The starting design was a 124-residue nanobody that sat against a mostly helical face of its target, a type II toxin-antitoxin system RelE/ParE family toxin from Segatella copri. All structures and binding effects described here were computed rather than measured, and they may be mistaken.

Target sequence: MEIKITWSTLAKQQLKDIGQYVADNFGERTANKSLERIVKKVNSLYVFPESGSFDKKYSTDSYTVRHLTIHPNVVYYIQFANQITIMAVAHEKQSPQTVSSMITRFIEHHTK

Starting nanobody: QVQLQESGGGLVQPGSSLRLSCAASGFFSKIESLHWVRQAPGKGPEWVSSILSLGWYTNYATSVKGRFSISRDNPSKTLYLQMNSLRPEDSAVYYCAARVSSPSGAGDDDYDYRGQGTQVTVSS

Predicted complex (target, then binder):
Amino acid sequence: MEIKITWSTLAKQQLKDIGQYVADNFGERTANKSLERIVKKVNSLYVFPESGSFDKKYSTDSYTVRHLTIHPNVVYYIQFANQITIMAVAHEKQSPQTVSSMITRFIEHHTK
Amino acid sequence: QVQLQESGGGLVQPGSSLRLSCAASGFFSKIESLHWVRQAPGKGPEWVSSILSLGWYTNYATSVKGRFSISRDNPSKTLYLQMNSLRPEDSAVYYCAARVSSPSGAGDDDYDYRGQGTQVTVSS
């Protein structure tokens, strides 16, 4: 069974915003390396799809929600069978309410 | 091992377009990111553009934003650089470079693999 990973529109934009912020403040090479670290960690999910920390609040019998930490960022993903969607890439300092809104909005629009 | 071969350089007039290609061979699946770097005579290397393994994340040096477009075709293992509105200051040897999966953070300047380069000359 092959794991499939896709990225939500929000997560793509968040990654681009992270890259732009790091490039503006620390240079474009640093930005590329920072994003490479995030992508490398996400790509580890092809081998270890359940390696992220379990988010019970958002998970059901049908799908699981987990997150990976790549300081200072946190990647939230949902898994349904062999399919993983990267829902959001947040800063670790973002409020729990902001994170909850991103996750629940994704779930409401994509899993019904 | 990964091998990289650039092509598509040439002599063109200001305002012209060129499309560079970089053919990759070897362990393409281990490539995390692909890059274009250029070097003019008497100058150090200048990063131009990058594309991550995702294919949809791209980034550009300020000097080329809006004029250059990087892309990759994973089935053919080819990296491209579309260069529009070329200027004399774009004249350089253009190299493609790769960073592959590795456990260590090498220095910021280091790529794991680099091609031989292709010359782009923009002159009136």
């Amino acid at each position: 069974m092959e794991i499939k990973i896709t990225w939500s529109t929000l997560a793509k934009q968040q990654l681009k915003d992270i890259g732009q912020y790091v490039a503006d403040n620390f240079g474009e090479r640093t930005a590329n390396k920072s994003l490479e670290r995030i992508v490398k960690k996400v790509n580890s999910l092809y081998v270890f799809p359940e390696s992220g920390s379990f988010d019970k609040k958002y998970s059901t019998d049908s799908y699981t929600v987990r997150h990976l930490t790549i300081h200072p960022n946190v990647v939230y993903y949902i898994q349904f069978a062999n399919q993983i969607t990267i829902m959001a890439v947040a800063h670790e300092k973002q409020s729990p309410q902001t994170v909850s809104s991103m996750i629940t909005r994704f779930i409401e629009h994509h899993t019904k | 091992q990964v091998q990289l071969q650039e092509s598509g350089g040439g002599l063109v007039q200001p305002g012209s377009s060129l499309r560079l290609s970089c053919a990759a061979s070897g362990f393409f699946s281990k490539i995390e990111s692909l890059h274009w770097v250029r070097q003019a005579p008497g100058k150090g290397p200048e990063w131009v553009s990058s594309i991550l393994s995702l294919g949809w994340y791209t980034n550009y040096a300020t000097s080329v934003k809006g004029r250059f477009s990087i892309s990759r075709d994973n089935p053919s293992k080819t990296l491209y650089l579309q260069m529009n509105s070329l200027r004399p200051e774009d004249s350089a040897v253009y190299y493609c470079a790769a960073r592959v999966s590795s456990p260590s953070g090498a220095g910021d300047d280091d790529y794991d693999y680099r091609g031989q380069g292709t010359q782009v000359t923009v002159s009136s």

Residues are numbered sequentially along each chain, not by an antibody scheme. The nanobody's CDR2 supplied most of the packing. Its Leu52 lay against target Leu35 and Glu36, Leu54 against target Trp7 and Val39, Trp56 across target Trp7, Lys12, Leu15 and Lys16, and Tyr57 against target Lys16 and Leu35. Binder Ser50 hydrogen-bonded to target Asn32, and the framework's Trp47 rested on target Glu28.

In CDR1, Ser33 hydrogen-bonded to target Glu36, while Glu32 lay near that same acid and leaned on target Lys40. In CDR3, Arg99 formed a salt bridge with target Glu36 and touched target Lys33, and Ser102 made a backbone hydrogen bond to target Lys40. Each round changed the nanobody alone and was judged against the current lead, initially this design.

Round 1 tried Pro103→Gly in CDR3, and predicted binding was about the same. Glycine frees a backbone that proline constrains, but neither residue kept a steady contact with the target. The starting design remained the current lead.

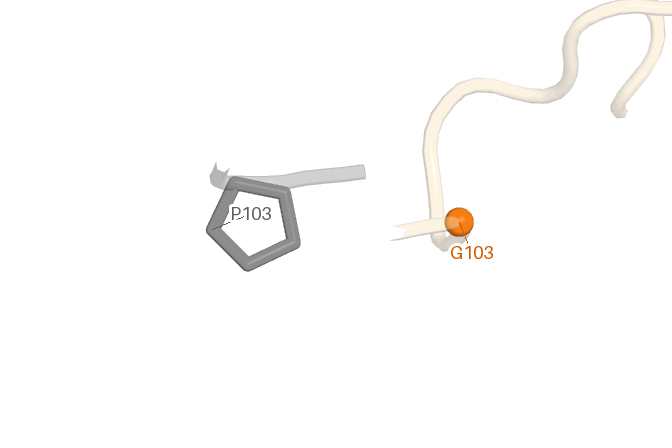
Pro103→Gly, with the old binder laid onto the new pose, the old side chain in gray and the new in orange; target residues, blue in the close-ups, are too distant to appear here. Dashes in these pictures mark polar contacts in a single prediction; only those that persist from model to model count as bonds in the text.

In round 2, Asp108→Glu in CDR3 left the expected binding essentially unchanged. The aspartate had only grazed target Lys33, whereas the longer glutamate lay against it and made a backbone hydrogen bond to it. The added contacts brought no evident advantage, and the substitution was not kept.

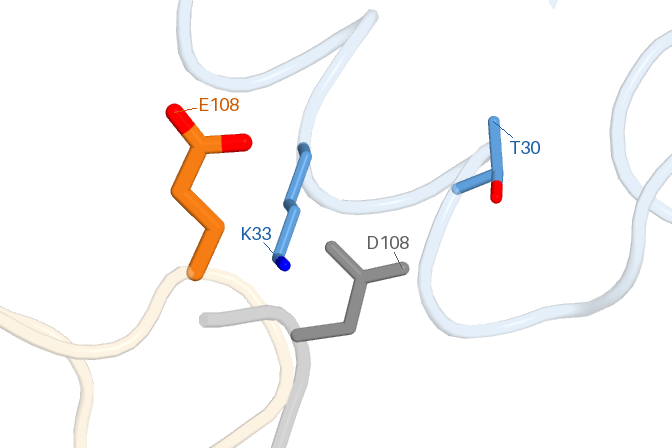
Asp108→Glu, with target Thr30 and Lys33.

Round 3, Trp56→Phe in CDR2, gave a poorer predicted binder. Tryptophan had spanned target Trp7, Lys12, Leu15 and Lys16, and with phenylalanine the complex could not be modelled with confidence. The smaller ring probably covered too little of this patch, where the hydrocarbon stems of the lysines can extend the nonpolar surface.

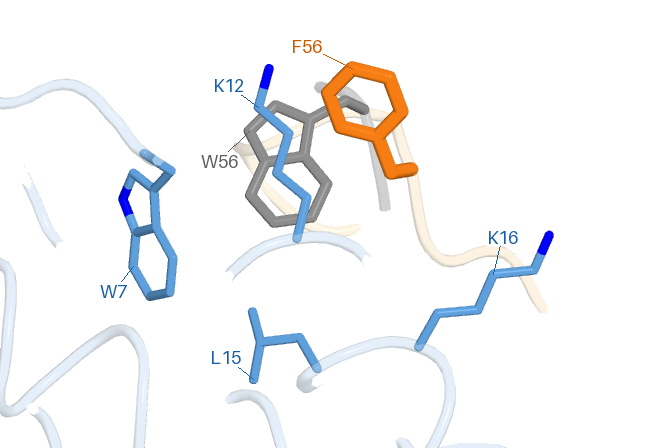
Trp56→Phe, with target Trp7, Lys12, Leu15 and Lys16.

Ser104→Gly in CDR3, tried in round 4, made no appreciable difference to predicted binding. Neither residue engaged the target consistently, so the serine's hydroxyl apparently had little to contribute. The current lead stayed as it was.

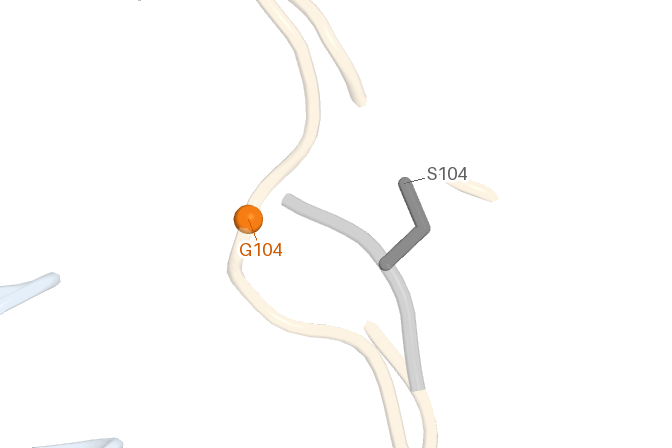
Ser104→Gly, with the old binder laid onto the new pose and no target residue near enough to draw.

In round 5, Tyr57→Gln in CDR2 was predicted to weaken binding greatly. The tyrosine had rested on target Lys16 and Leu35, and the glutamine variant had no reliable placement on the target. Glutamine can still form hydrogen bonds, which suggests that the missing feature was the broad, flat ring.

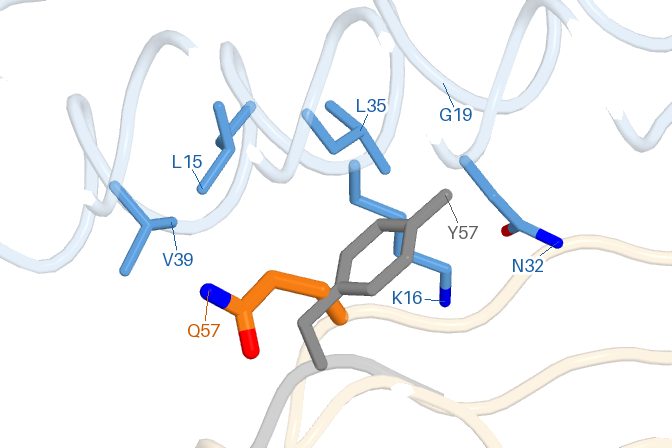
Tyr57→Gln, with target Leu15, Lys16, Gly19, Asn32, Leu35 and Val39.

Round 6 introduced Leu52→Gln in CDR2, and the variant was expected to be a much weaker binder. Leucine had fitted against target Leu35 and Glu36, and no trustworthy arrangement emerged after the change. A polar amide pays for the water it sheds on burial, and it may have found no compensating partner here.

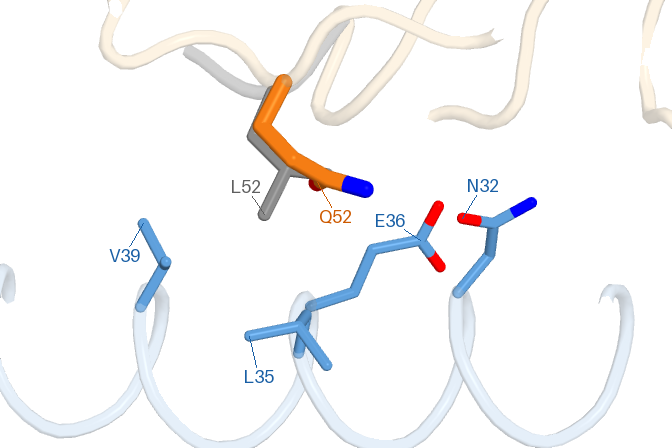
Leu52→Gln, with target Asn32, Leu35, Glu36 and Val39.

With Arg99→Ile in CDR3, round 7 produced a poorer predicted binder. Arginine had lain along target Lys33 and paired with target Glu36. The new contacts were too uncertain to read, but a short, uncharged isoleucine cannot make that salt bridge, a plausible reason for the decline.

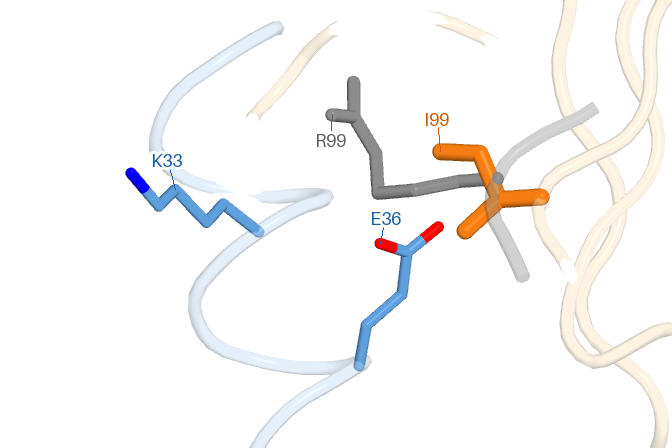
Arg99→Ile, with target Lys33 and Glu36.

In round 8, Leu54→Ile in CDR2 was predicted to strengthen binding greatly, and the variant became the current lead. Isoleucine touched the same target residues as leucine, Trp7 and Val39, while binder Tyr57 gained a contact with target Gly19. The two side chains are isomers, with isoleucine branching closer to the backbone. That shape may have seated CDR2 more snugly, although the contacts alone did not explain so large a gain.

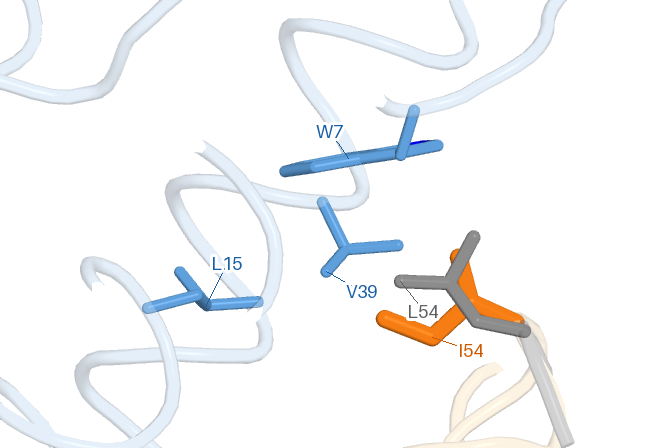
Leu54→Ile, with target Trp7, Leu15 and Val39.

Round 9 made Trp56→Leu, which yielded a far poorer predicted binder than the current lead. The tryptophan's spread over target Trp7, Lys12, Leu15 and Lys16 gave way to an uncertain binding mode. Together with the phenylalanine result, this suggested that hydrophobicity was not enough and that the patch needed the breadth of the indole.

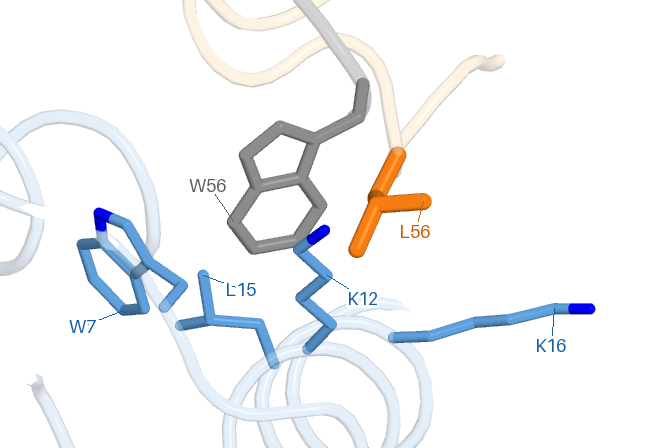
Trp56→Leu, with target Trp7, Lys12, Leu15 and Lys16.

Ser53→Phe in CDR2 followed in round 10 and was predicted to weaken binding sharply. Serine had just brushed target Val39 and Asn43. Phenylalanine, for all its bulk, only skimmed Asn43, and binder Ser33 lost its packing against target Glu36. The ring probably found no pocket and disturbed the neighbouring fit instead.

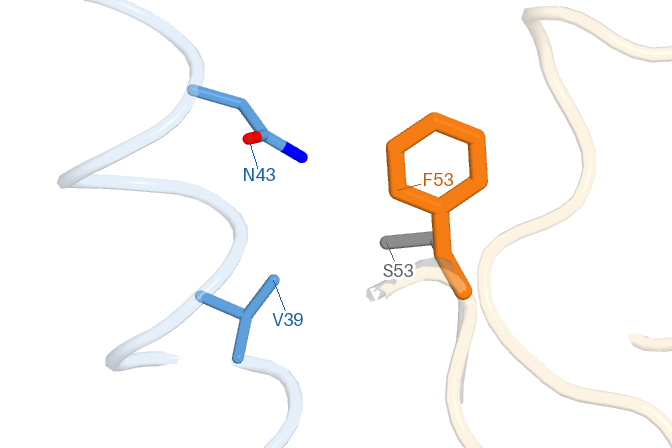
Ser53→Phe, with target Val39 and Asn43.

In round 11, the Trp56→Glu variant was expected to be a much weaker binder. An acid might seem suited to target Lys12 and Lys16, but the glutamate scarcely reached Lys16 and kept none of the tryptophan's other contacts. Elsewhere, binder Glu32 and Leu52 picked up target Val39, binder Ser101 hydrogen-bonded to target Asn43, and Leu52 left target Glu36. These rearrangements apparently could not replace the lost ring surface.

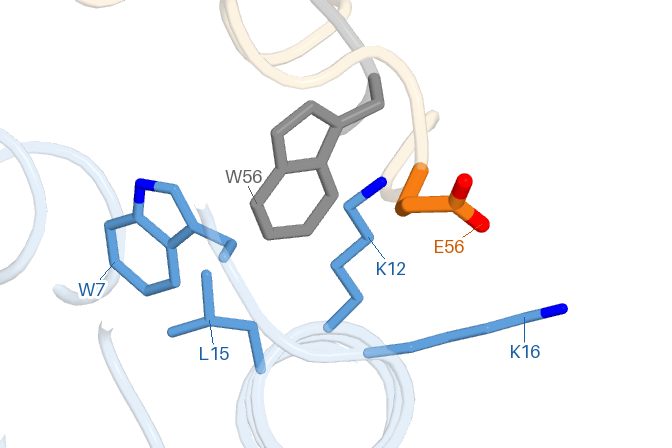
Trp56→Glu, with target Trp7, Lys12, Leu15 and Lys16.

Round 12, Ile54→Asp, gave a far poorer predicted binder. Isoleucine had nestled against target Trp7 and Val39, and the aspartate variant could not be placed convincingly. Pressing a carboxylate onto those nonpolar side chains would be costly, so the position appeared sensitive to polarity as well as shape.

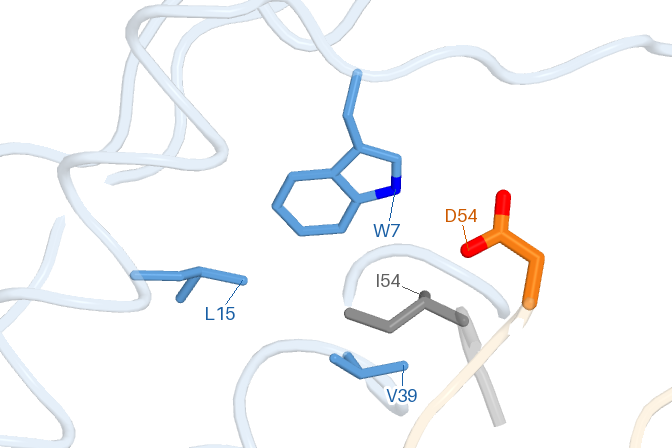
Ile54→Asp, with target Trp7, Leu15 and Val39.

In round 13, Ser50→His in CDR2 was predicted to weaken binding by a wide margin. Histidine kept the hydrogen bond to target Asn32 and added packing against it. However, binder Leu52 lost contact with target Glu36, and binder Tyr57 with target Gly19. The larger side chain may have acted as a wedge, gaining a local contact while holding the rest of the loop away.

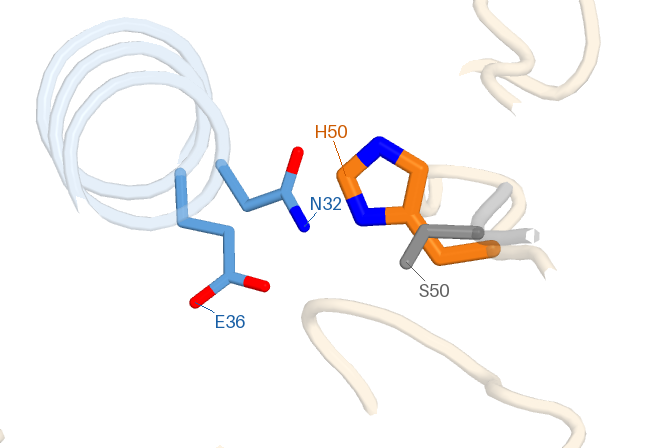
Ser50→His, with target Asn32 and Glu36.

Round 14 repeated Pro103→Gly, now alongside Ile54, and the result was a better predicted binder that became the current lead. Position 103 had no lasting target contact before or after, but binder Asp108 came to rest against target Arg29. Extra flexibility may have let CDR3 settle differently. The same substitution had been neutral in round 1, so its value seemed to depend on the rest of the design, for reasons the contacts did not reveal.

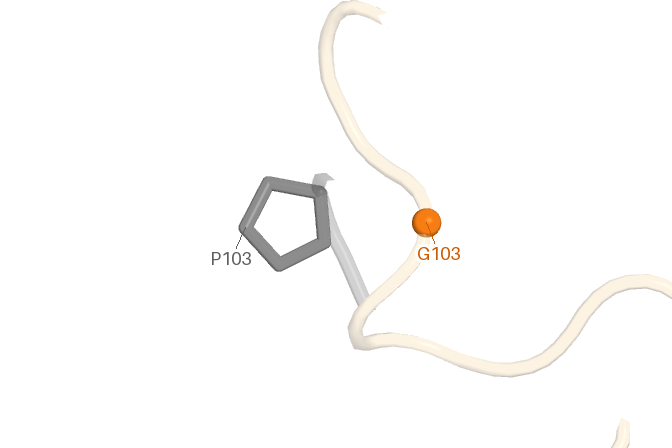
Pro103→Gly, with no target residue close enough to be shown.

Tyr57→Asn, in round 15, was expected to make a much weaker binder. Tyrosine had covered target Lys16, Gly19 and Leu35, whereas asparagine touched target Leu15 and hydrogen-bonded to its backbone, and the nanobody shifted on the target. Binder Glu32 gained a salt bridge with target Lys40, but binder Trp47 lost target Arg29, binder Trp56 lost target Lys16, and binder Asn59 lost its hydrogen bond to the backbone of target Glu28. As with glutamine, an amide seemed unable to hold the position that the aromatic ring had maintained.

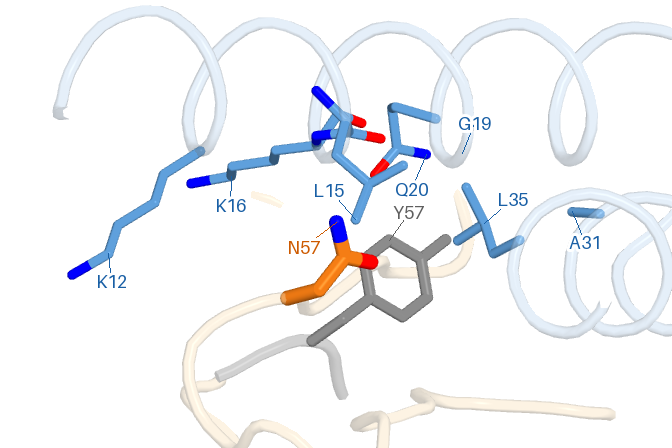
Tyr57→Asn, with target Lys12, Leu15, Lys16, Gly19, Gln20, Ala31 and Leu35.

In round 16, Glu32→Ile in CDR1 was predicted to strengthen binding and was carried into the current lead. The glutamate had leaned on target Lys40 while holding its negative charge close to target Glu36. Isoleucine lay against both residues. The gain likely came from removing the repulsion, adding nonpolar contact, or both; this one substitution could not separate the two effects.

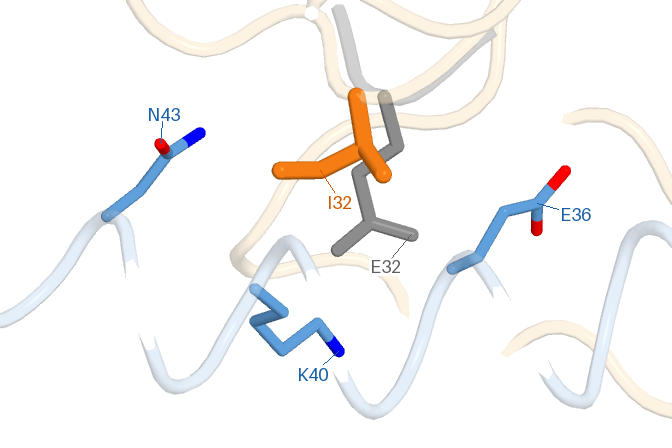
Glu32→Ile, with target Glu36, Lys40 and Asn43.

Round 17 tested Asp108→Leu, which left predicted binding about level and was not retained. Aspartate had touched target Arg29 and formed a salt bridge with it, while leucine found no stable partner. Binder Asp109 also lost its salt bridge to Arg29, and binder Gly107 its backbone hydrogen bond to target Lys33, but binder Asp110 gained a salt bridge with Lys33. This acidic stretch appeared able to trade partners at little cost.

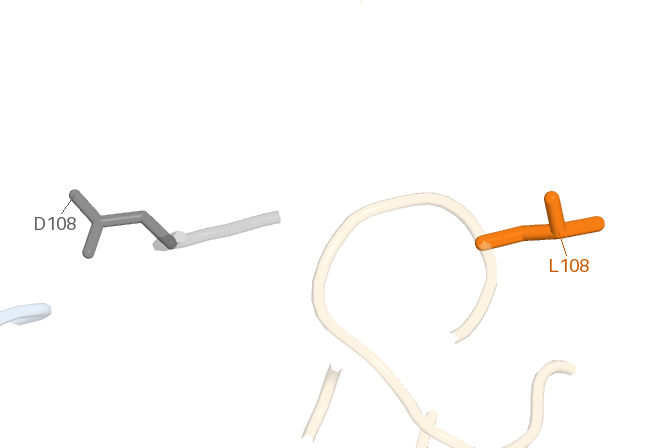
Asp108→Leu, with the old binder laid onto the new pose and no target residue within drawing range.

In round 18, Gly105→Tyr in CDR3 was expected to bind about as well as the current lead, which stayed in place. Glycine had made only a glancing contact with target Lys33, and tyrosine made a similarly faint one with target Glu36. Binder Asp108 gained a salt bridge to Lys33 as binder Arg99 lost its packing there. The ring seemed to find no useful surface to cover.

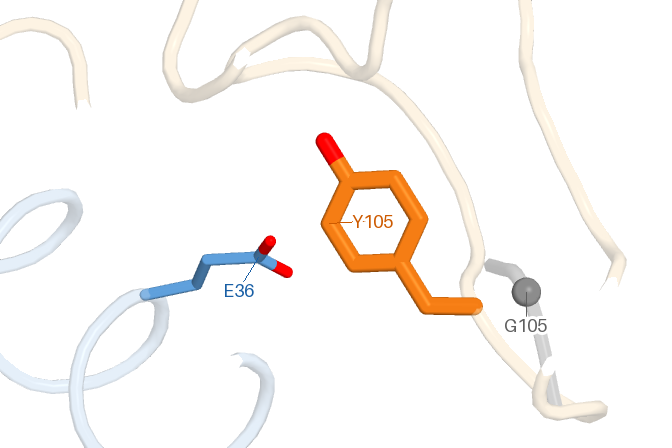
Gly105→Tyr, with target Glu36.

The best design overall was the one from round 16, carrying Glu32→Ile + Leu54→Ile + Pro103→Gly. It was a far better predicted binder than the starting design, and its interface was modelled with confidence.

Final nanobody: QVQLQESGGGLVQPGSSLRLSCAASGFFSKIISLHWVRQAPGKGPEWVSSILSIGWYTNYATSVKGRFSISRDNPSKTLYLQMNSLRPEDSAVYYCAARVSSGSGAGDDDYDYRGQGTQVTVSS

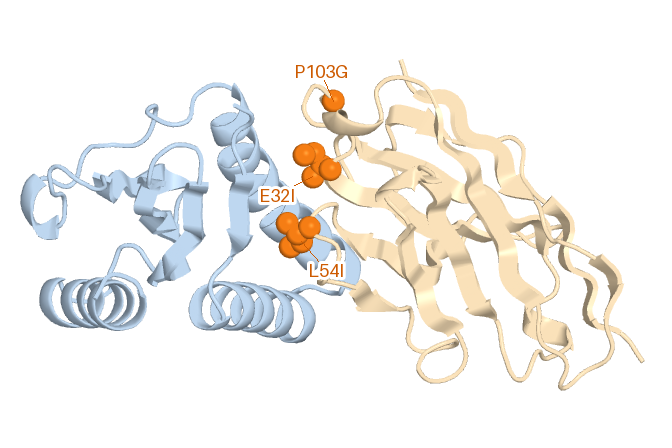
The whole final complex, with the target in pale blue, the binder in pale orange and the side chains that differ from the start as orange spheres.

Against this target, the predictions favored a closely fitted, largely nonpolar CDR2 as the core of the interface. That meant leucine at binder position 52 against target Leu35 and Glu36, isoleucine at 54 against target Trp7 and Val39, tryptophan at 56 across target Trp7, Lys12, Leu15 and Lys16, and tyrosine at 57 over target Lys16, Gly19 and Leu35. Around target Glu36, they favored a nonpolar residue at binder position 32 and the salt bridge from binder Arg99; the hydrogen bond from binder Ser33 was present in the final design but was never tested by substitution. CDR3 beyond Arg99 was more forgiving where it was probed, with glycine preferred at 103 once Ile54 was present and no clear preference at 104, 105 or 108.

The predictions disfavored smaller side chains at binder position 56, amides in place of the ring at 57, a polar or charged group at 52 or 54, bulky replacements for the serines at 50 and 53, and an acid at 32 beside target Glu36. Extra hydrogen bonds or salt bridges did not rescue predicted binding when the CDR2 packing was disturbed.